Client: The site on this bacterial anti-sigma factor antagonist sets a strand beside a helix bearing both greasy and acidic side chains. How does a nanobody satisfy backbone hydrogen bonding, nonpolar surface and charge at once?

The target: MAMRGSLVIGLNTDLDHHLADEIREVIDEVVEERGIRSIIFDFSKVTFMDSSGIGLIMGRYKKMHRTGRIAIVSPCRNVERILQISGLYKIVTVFGELGEAIESCEVHDDQICAGGGRNNAKY

The starting nanobody: QVQLQESGGGLVQAGGSLRLSCAASGSISASASWGWYRQAPGKQREFVAISLQHFTLYAGSVKGRFTISRDNAKNTVYLQMNSLEPEDTAVYYCNVDQDGDEYWGQGTQVTVSA

Predicted structure:
């Protein structure tokens, strides 16, 4: 049963290797079985992310073979710094609020912008 | 043996709210996943929300409007549904997955009128 759409992941704690492992086990099944094209990570409760979190995000980008999109919502300054240093800004889009991320991912699902030039732009 | 009983469904006008409940009989591990799924007429069952021990998952179409929560003391999971739209009309099913054993409720109807 394949469904197009986005998956929102609400992180209830910092993204360390324990949480990254739990998420990986669940997400890989859901993404493959449901045809998910966008993953939105809600970082509003997150103050820290280590290399395991970076690996989780990069690994999911690779699994979607560049046809999917990854969004990060409400990252704090520490996480923004990690995104810059790790190079993740090349593969994720950052939003200040969850609603913006959901609208953006649904618009890019298959779509045509009414006159906007965003089809060929980064993010 | 685990049995699930949903409640809280009904008829509501667009823009309204409903709160679904799913109570479990039997022992549920803290590491079990609780989920809500829905099936509209003529469509395949789709994922709505899943609560795990340390994180939650939502279908993007419902995030911001629906909130899953649990009350471990009552062995119950809830789905708060706000800003309902006619497209949310469906039978909503509760699901628990515990150590590879999957349990389903019988479903509760939600109907959202224009």
């Amino acid at each position: 049963m394949a469904m197009r759409g986005s998956l929102v992941i609400g992180l209830n704690t910092d993204l360390d290797h324990h949480l990254a492992d739990e998420i990986r086990e669940v997400i890989d099944e859901v993404v493959e079985e449901r045809g998910i094209r966008s993953i939105i990570f809600d970082f509003s409760k997150v103050t820290f992310m280590d290399s395991s979190g970076i690996g989780l995000i990069m690994g999911r980008y690779k699994k979607m073979h560049r046809t999917g999109r990854i969004a990060i919502v409400s990252p704090c300054r520490n996480v923004e710094r990690i995104l810059q240093i790790s190079g993740l800004y090349k593969i994720v889009t950052v939003f200040g609020e969850l609603g913006e991320a959901i609208e953006s991912c649904e618009v890019h699902d298959d779509q045509i912008c009414a006159g906007g030039g965003r089809n060929n732009a980064k993010y | 043996q685990v049995q699930l009983q949903e409640s809280g469904g009904g008829l509501v006008q667009a823009g309204g709210s409903l709160r679904l409940s799913c109570a479990a009989s039997g022992s549920i591990s803290a590491s079990a996943s609780w989920g809500w799924y829905r099936q509209a007429p003529g469509k395949q069952r789709e994922f709505v929300a899943i609560s795990l021990q340390h994180f939650t998952l939502y279908a993007g179409s419902v995030k911001g409007r629906f909130t899953i929560s649990r009350d471990n003391a009552k062995n119950t999971v809830y789905l708060q549904m706000n800003s309902l739209e006619p497209e949310d009309t469906a039978v909503y099913y509760c699901n628990v997955d515990q150590d590879g054993d999957e349990y389903w409720g019988q479903g509760t109807q939600v109907t959202v009128s224009a």

Consultant: Every structure and outcome here is a model's prediction, not a laboratory measurement. Numbering runs sequentially along each chain, with no antibody scheme.

At the start, CDR2 lies along the target strand, with binder H54, T56, Y58 and framework G60 hydrogen-bonding backbone to backbone with target N12, G10, V8 and S6, respectively. Binder F55 rests against target helix residues L19, E22, I23 and V26, and binder L57 against target L7 and I9. From the framework, F47 meets target L7, while K63 meets target V8, L98 and I102.

Client: What happens with L57Y and Y58I together in CDR2?

Consultant: Predicted binding is weaker. The model cannot place the variant reliably, so nothing definite replaces the leucine's contact with target L7 and I9 or the backbone bond to V8. Tyrosine may fit poorly at 57, but either substitution could be responsible.

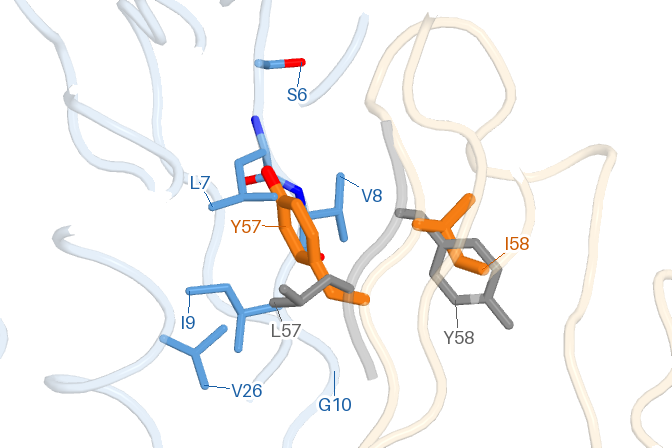
L57Y and Y58I overlaid on the earlier pose near target L7, V8 and I9, with old side chains gray, new ones orange and target residues blue. These views use one predicted model apiece and draw its polar contacts as dashes; the description keeps to bonds found in a majority of the models.

Client: And F55R with T56Y?

Consultant: The pair is predicted to bind more weakly, and its pose is uncertain. Arginine brings a charge where phenylalanine lay against target L19, I23 and V26, a plausible cost, though the change at 56, which pairs with target G10, may also matter.

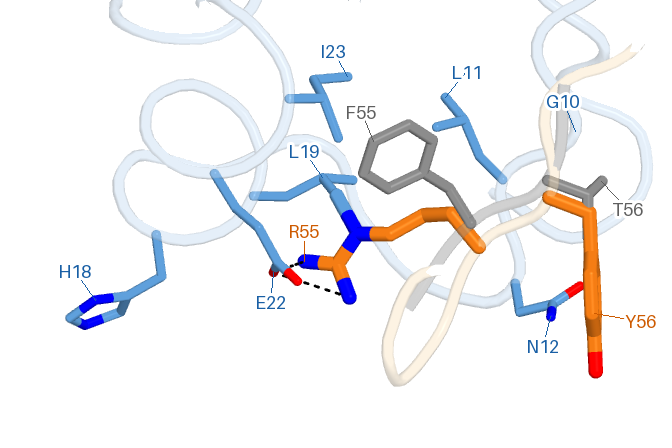
F55R and T56Y with target G10, L19, E22 and I23.

Client: How does H54N with L57Q fare?

Consultant: It is computed to be unfavorable. No dependable pose shows whether position 54 still bonds to target N12. Glutamine offers a polar amide to nonpolar target L7 and I9, a possible mismatch that this step does not isolate.

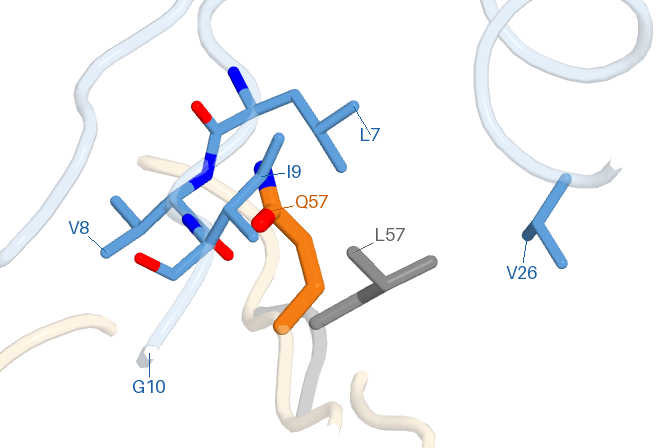
L57Q overlaid on the earlier pose beside target L7, I9 and V26.

Client: Suppose F55R comes with T56N instead?

Consultant: Predicted binding is again weaker, with no settled placement. A small polar neighbor at 56 does not rescue the arginine variant any more than an aromatic one does. That casts suspicion on losing F55, although both pairs also remove T56.

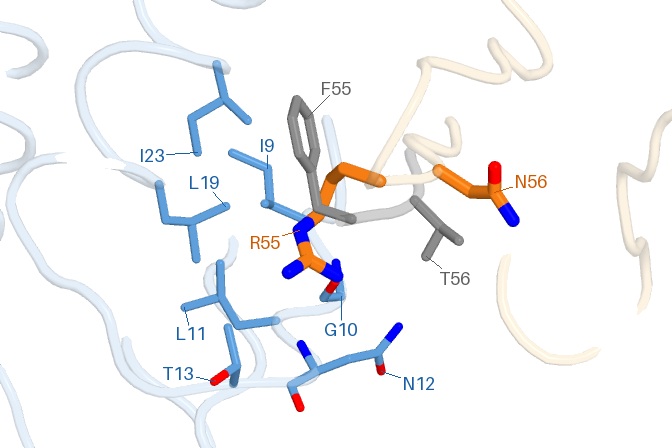
F55R and T56N near target G10, L11, L19 and I23.

Client: What about A59S, farther along CDR2?

Consultant: This variant is predicted to bind more tightly and becomes the current lead. Serine adds a hydroxyl, yet like alanine it only grazes target S6, so the contacts do not explain the gain.

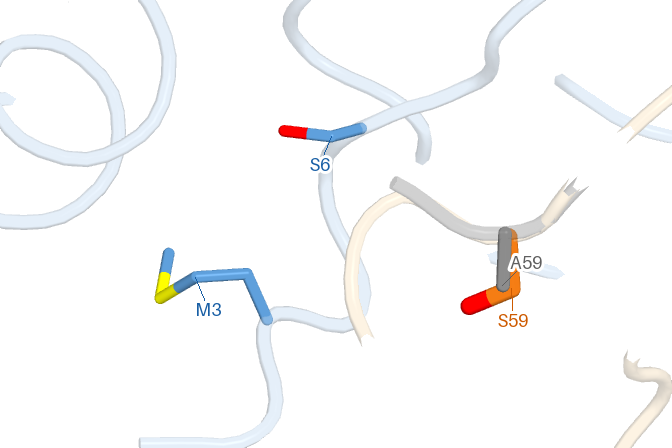
A59S beside target M3 and S6.

Client: What does L57A do to that design?

Consultant: Predicted binding is weaker. Alanine keeps target I9 but no longer reaches L7. Elsewhere, binder R45 gains a backbone hydrogen bond to target R34, and binder F47 and I50 meet target V30 and V26. These apparently cannot make up for the shortened side chain.

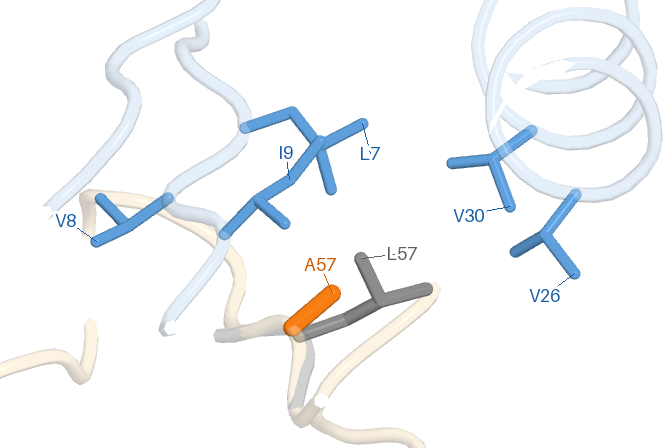
L57A among target L7, I9, V26 and V30.

Client: And L57H?

Consultant: That substitution is computed to be strongly unfavorable, and the model finds no convincing arrangement. A rigid, polar imidazole probably suits target L7 and I9 much less than leucine's hydrocarbon does.

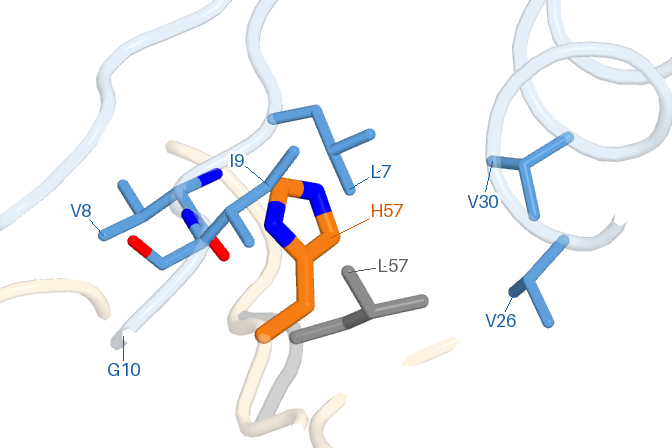
L57H overlaid on the earlier pose near target L7, I9 and V26.

Client: What comes of H54Y with F55N?

Consultant: The variant is predicted to bind more weakly, and its pose shifts. Binder Y54 makes backbone hydrogen bonds to target N12 and E22 and leans on E22. Binder N55 bonds to E22 and the N12 backbone, giving up phenylalanine's contacts with target L11, L19, I23 and V26. Binder F47, I50 and L52 pick up contacts with the helix. The new polar bonds seem a poor trade for nonpolar burial, though the two substitutions are not separated.

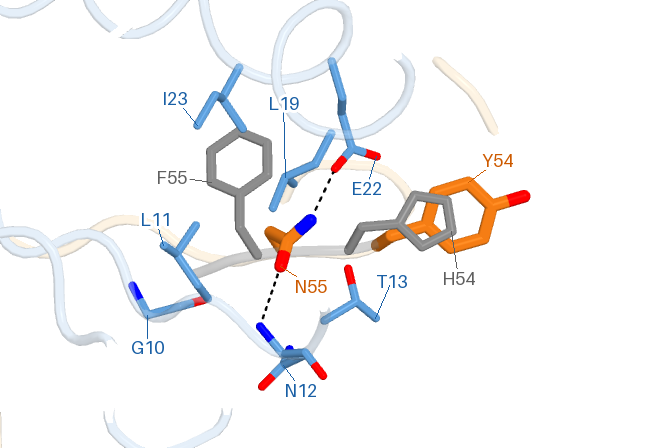
H54Y and F55N with target N12, L19, E22 and I23.

Client: How about Y58F?

Consultant: Predicted binding is stronger, so F58 joins S59 in the current lead. Removing the hydroxyl preserves the backbone bond to target V8, while the side chain's contact with V8 drops away. The contacts leave this gain unexplained.

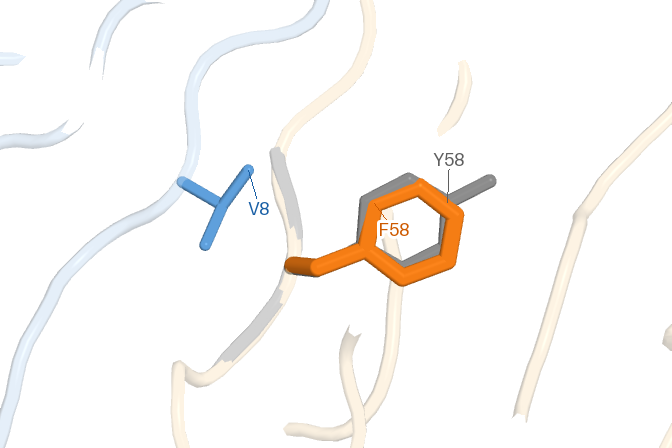
Y58F next to target V8.

Client: What does L57Q do by itself?

Consultant: It is predicted to bind much more weakly, with no trustworthy pose. Glutamine is close to leucine in size, which points to polarity as the problem beside target L7 and I9.

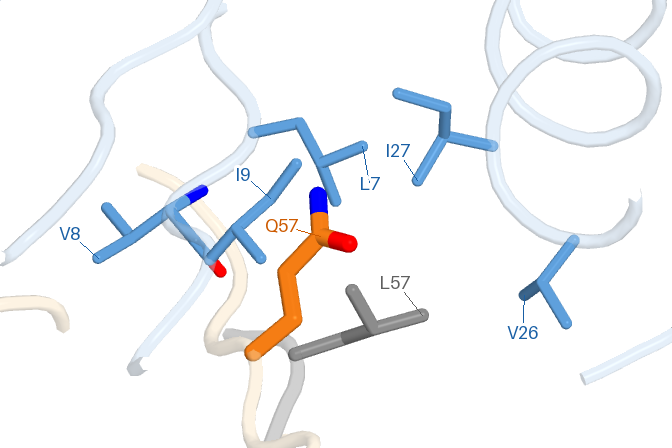
L57Q overlaid on the earlier pose near target L7, I9, V26 and I27.

Client: And F55L?

Consultant: Predicted binding is far weaker, and the placement becomes uncertain. Phenylalanine spans target L11, L19, E22, I23 and V26 in the current lead. Leucine is also nonpolar, so greasiness alone appears insufficient here.

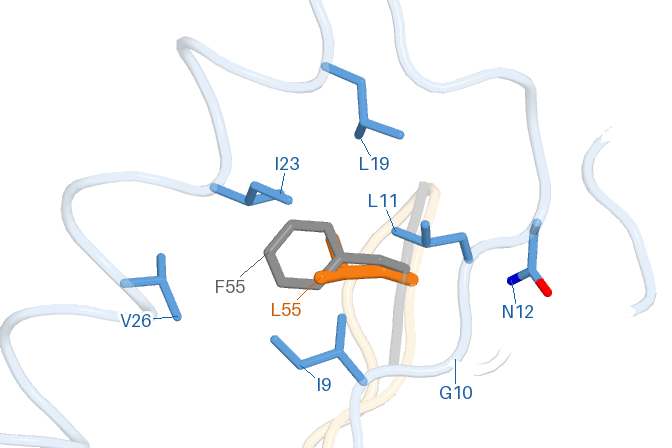
F55L near target L11, L19, I23 and V26.

Client: What about F55I?

Consultant: It is computed to be unfavorable, though less severely. Isoleucine retains target L11, L19 and I23 but loses E22 and V26, and binder L57 loses target L7. Binder L52 gains contact with target V26, and binder H54 a backbone bond to N12. The smaller side chain probably covers the helix less well than a flat ring.

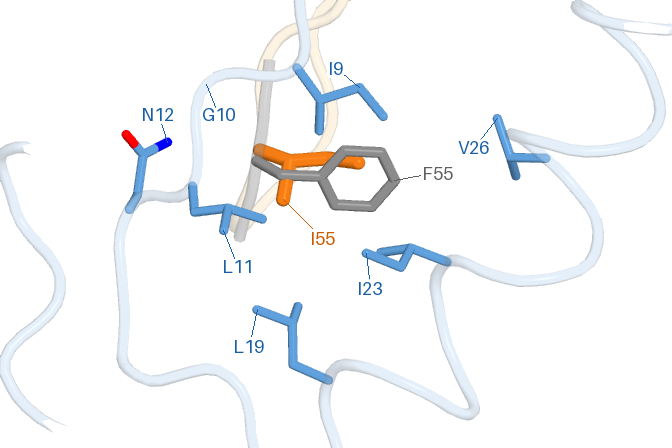
F55I among target L11, L19, I23 and V26.

Client: What happens when L57M is combined with D97K in CDR3?

Consultant: The pair is predicted to bind more tightly, and both enter the current lead. Methionine keeps target L7 and I9 and extends to V26 and I27, its flexible nonpolar chain bridging strand and helix. Binder D97 had no steady contact, whereas K97 forms a salt bridge with target E29. Both changes make chemical sense, but neither can be credited alone.

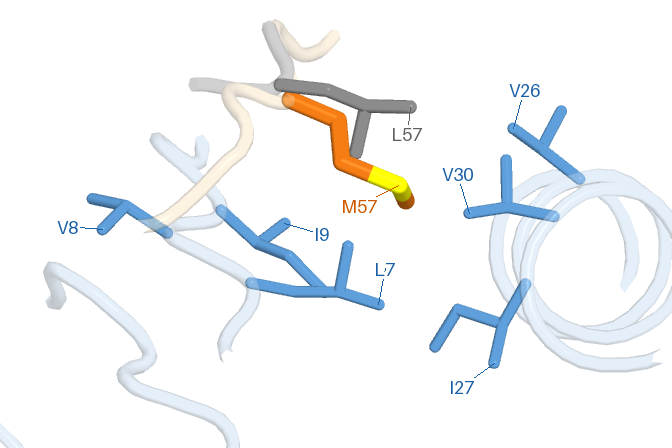
L57M with target L7, I9, V26 and I27.

Client: From there, what do M57A and F58Y do?

Consultant: Predicted binding is much weaker. Alanine holds only target I9, losing L7, V26 and I27. Tyrosine keeps the backbone bond to target V8, and binder K63 gains contact with V8. Alanine at 57 and tyrosine at 58 have each fared worse in single comparisons, so both may contribute.

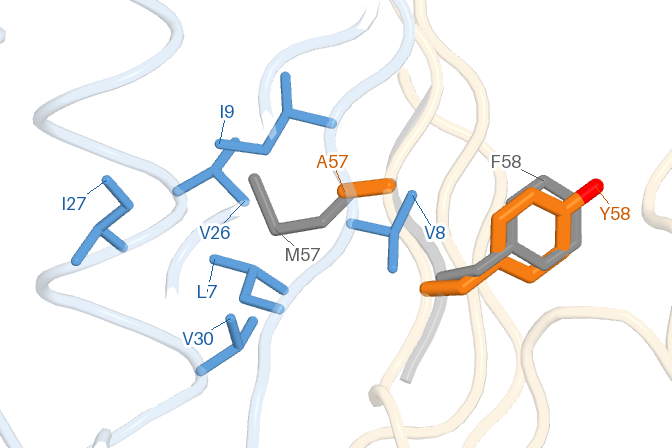
M57A and F58Y near target L7, V8, I9, V26 and I27.

Client: And L52S with F55I?

Consultant: Together they are computed to be highly unfavorable. Position 52 stays peripheral, brushing target E22 instead of V26. Binder I55 touches target I9, L11 and I23 but loses L19, E22 and V26. Binder Y37, H54 and K63 gain contacts with target R34, L19 and L98, respectively. Losing the ring is a likely cost, while serine's share is unknown.

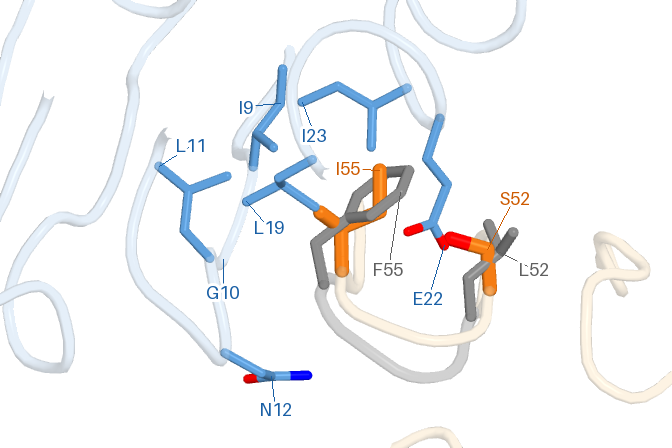
L52S and F55I near target I9, L11, E22 and I23.

Client: How does F55L fare with M57 and K97 present?

Consultant: It is still predicted to bind far more weakly. This time there is a pose to read: leucine meets target I9, L11 and I23 and lets go of L19, E22 and V26, while binder H54 picks up L19. As with isoleucine, reduced coverage of the helix may be the reason.

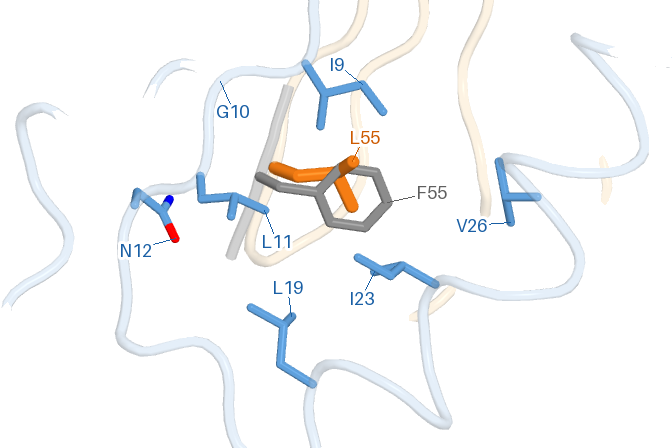
F55L with target I9, L11, L19, I23 and V26.

Client: What about L52G with S59A?

Consultant: Predicted binding is stronger, making this the current lead, with alanine back at 59. Both positions make only glancing contact, G52 with target E22 and A59 with S6. However, binder Q53 gains a backbone hydrogen bond to target E22, and binder H54 bonds to E22 through backbone and side chain, while binder F55 loses target L11 and L19. Glycine may let the loop settle against the glutamate, but this step does not isolate it.

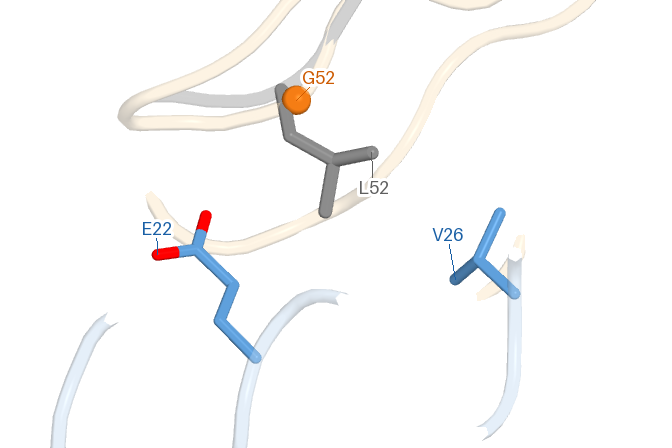
L52G near target E22 and V26.

Client: And H54Y with F58W?

Consultant: The combination is computed to be unfavorable, so the current lead stands. Binder Y54 keeps the backbone bond to target N12 and contact with T13, but histidine's interactions with E22 vanish, as does the bond from binder Q53. Tryptophan keeps the backbone bond to target V8 and adds side-chain contact there. The lost E22 network is a plausible cause, although tryptophan could contribute.

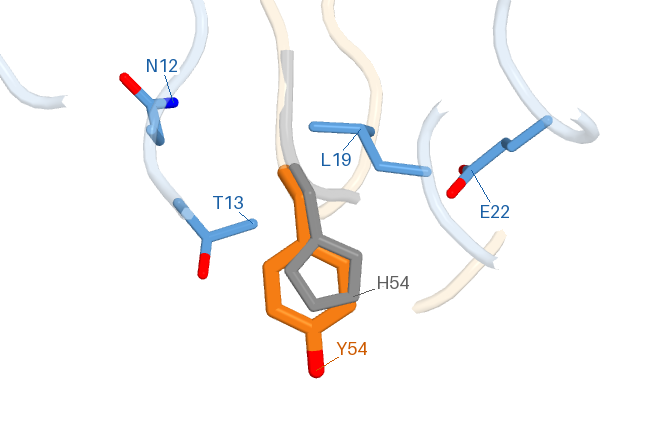
H54Y beside target N12, T13, L19 and E22.

Client: Which design is best overall?

Consultant: The one carrying L52G, L57M, Y58F and D97K. It is predicted to bind far more tightly than the start, with a confidently modelled interface.

Its sequence: QVQLQESGGGLVQAGGSLRLSCAASGSISASASWGWYRQAPGKQREFVAISGQHFTMFAGSVKGRFTISRDNAKNTVYLQMNSLEPEDTAVYYCNVKQDGDEYWGQGTQVTVSA

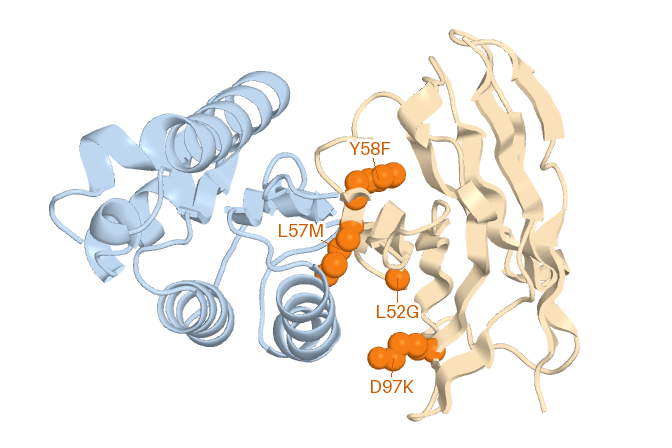
The whole final complex, with the target pale blue, the binder pale orange and side chains that differ from the start as orange spheres.

Client: So what does this target want from a binder?

Consultant: The predictions favor a backbone that pairs with target S6, V8, G10 and N12, with nonpolar side chains reaching toward the helix. At binder position 55 they favor phenylalanine, against target E22, I23 and V26. At 57 they favor a sizeable, flexible nonpolar residue, with methionine spanning target L7, I9, I23, V26 and I27 in the final model. Phenylalanine is preferred to tyrosine at 58, and framework F47 and K63 extend the contact surface.

Around that core, the best model has binder Q53 and H54 hydrogen-bonding to target E22, glycine at 52, and K97 paired with target E29, though the glycine and lysine are supported only within paired substitutions. The predictions argue against replacing the ring at 55, even with leucine or isoleucine, and against alanine or polar residues at 57. New contacts elsewhere do not offset those losses in any step.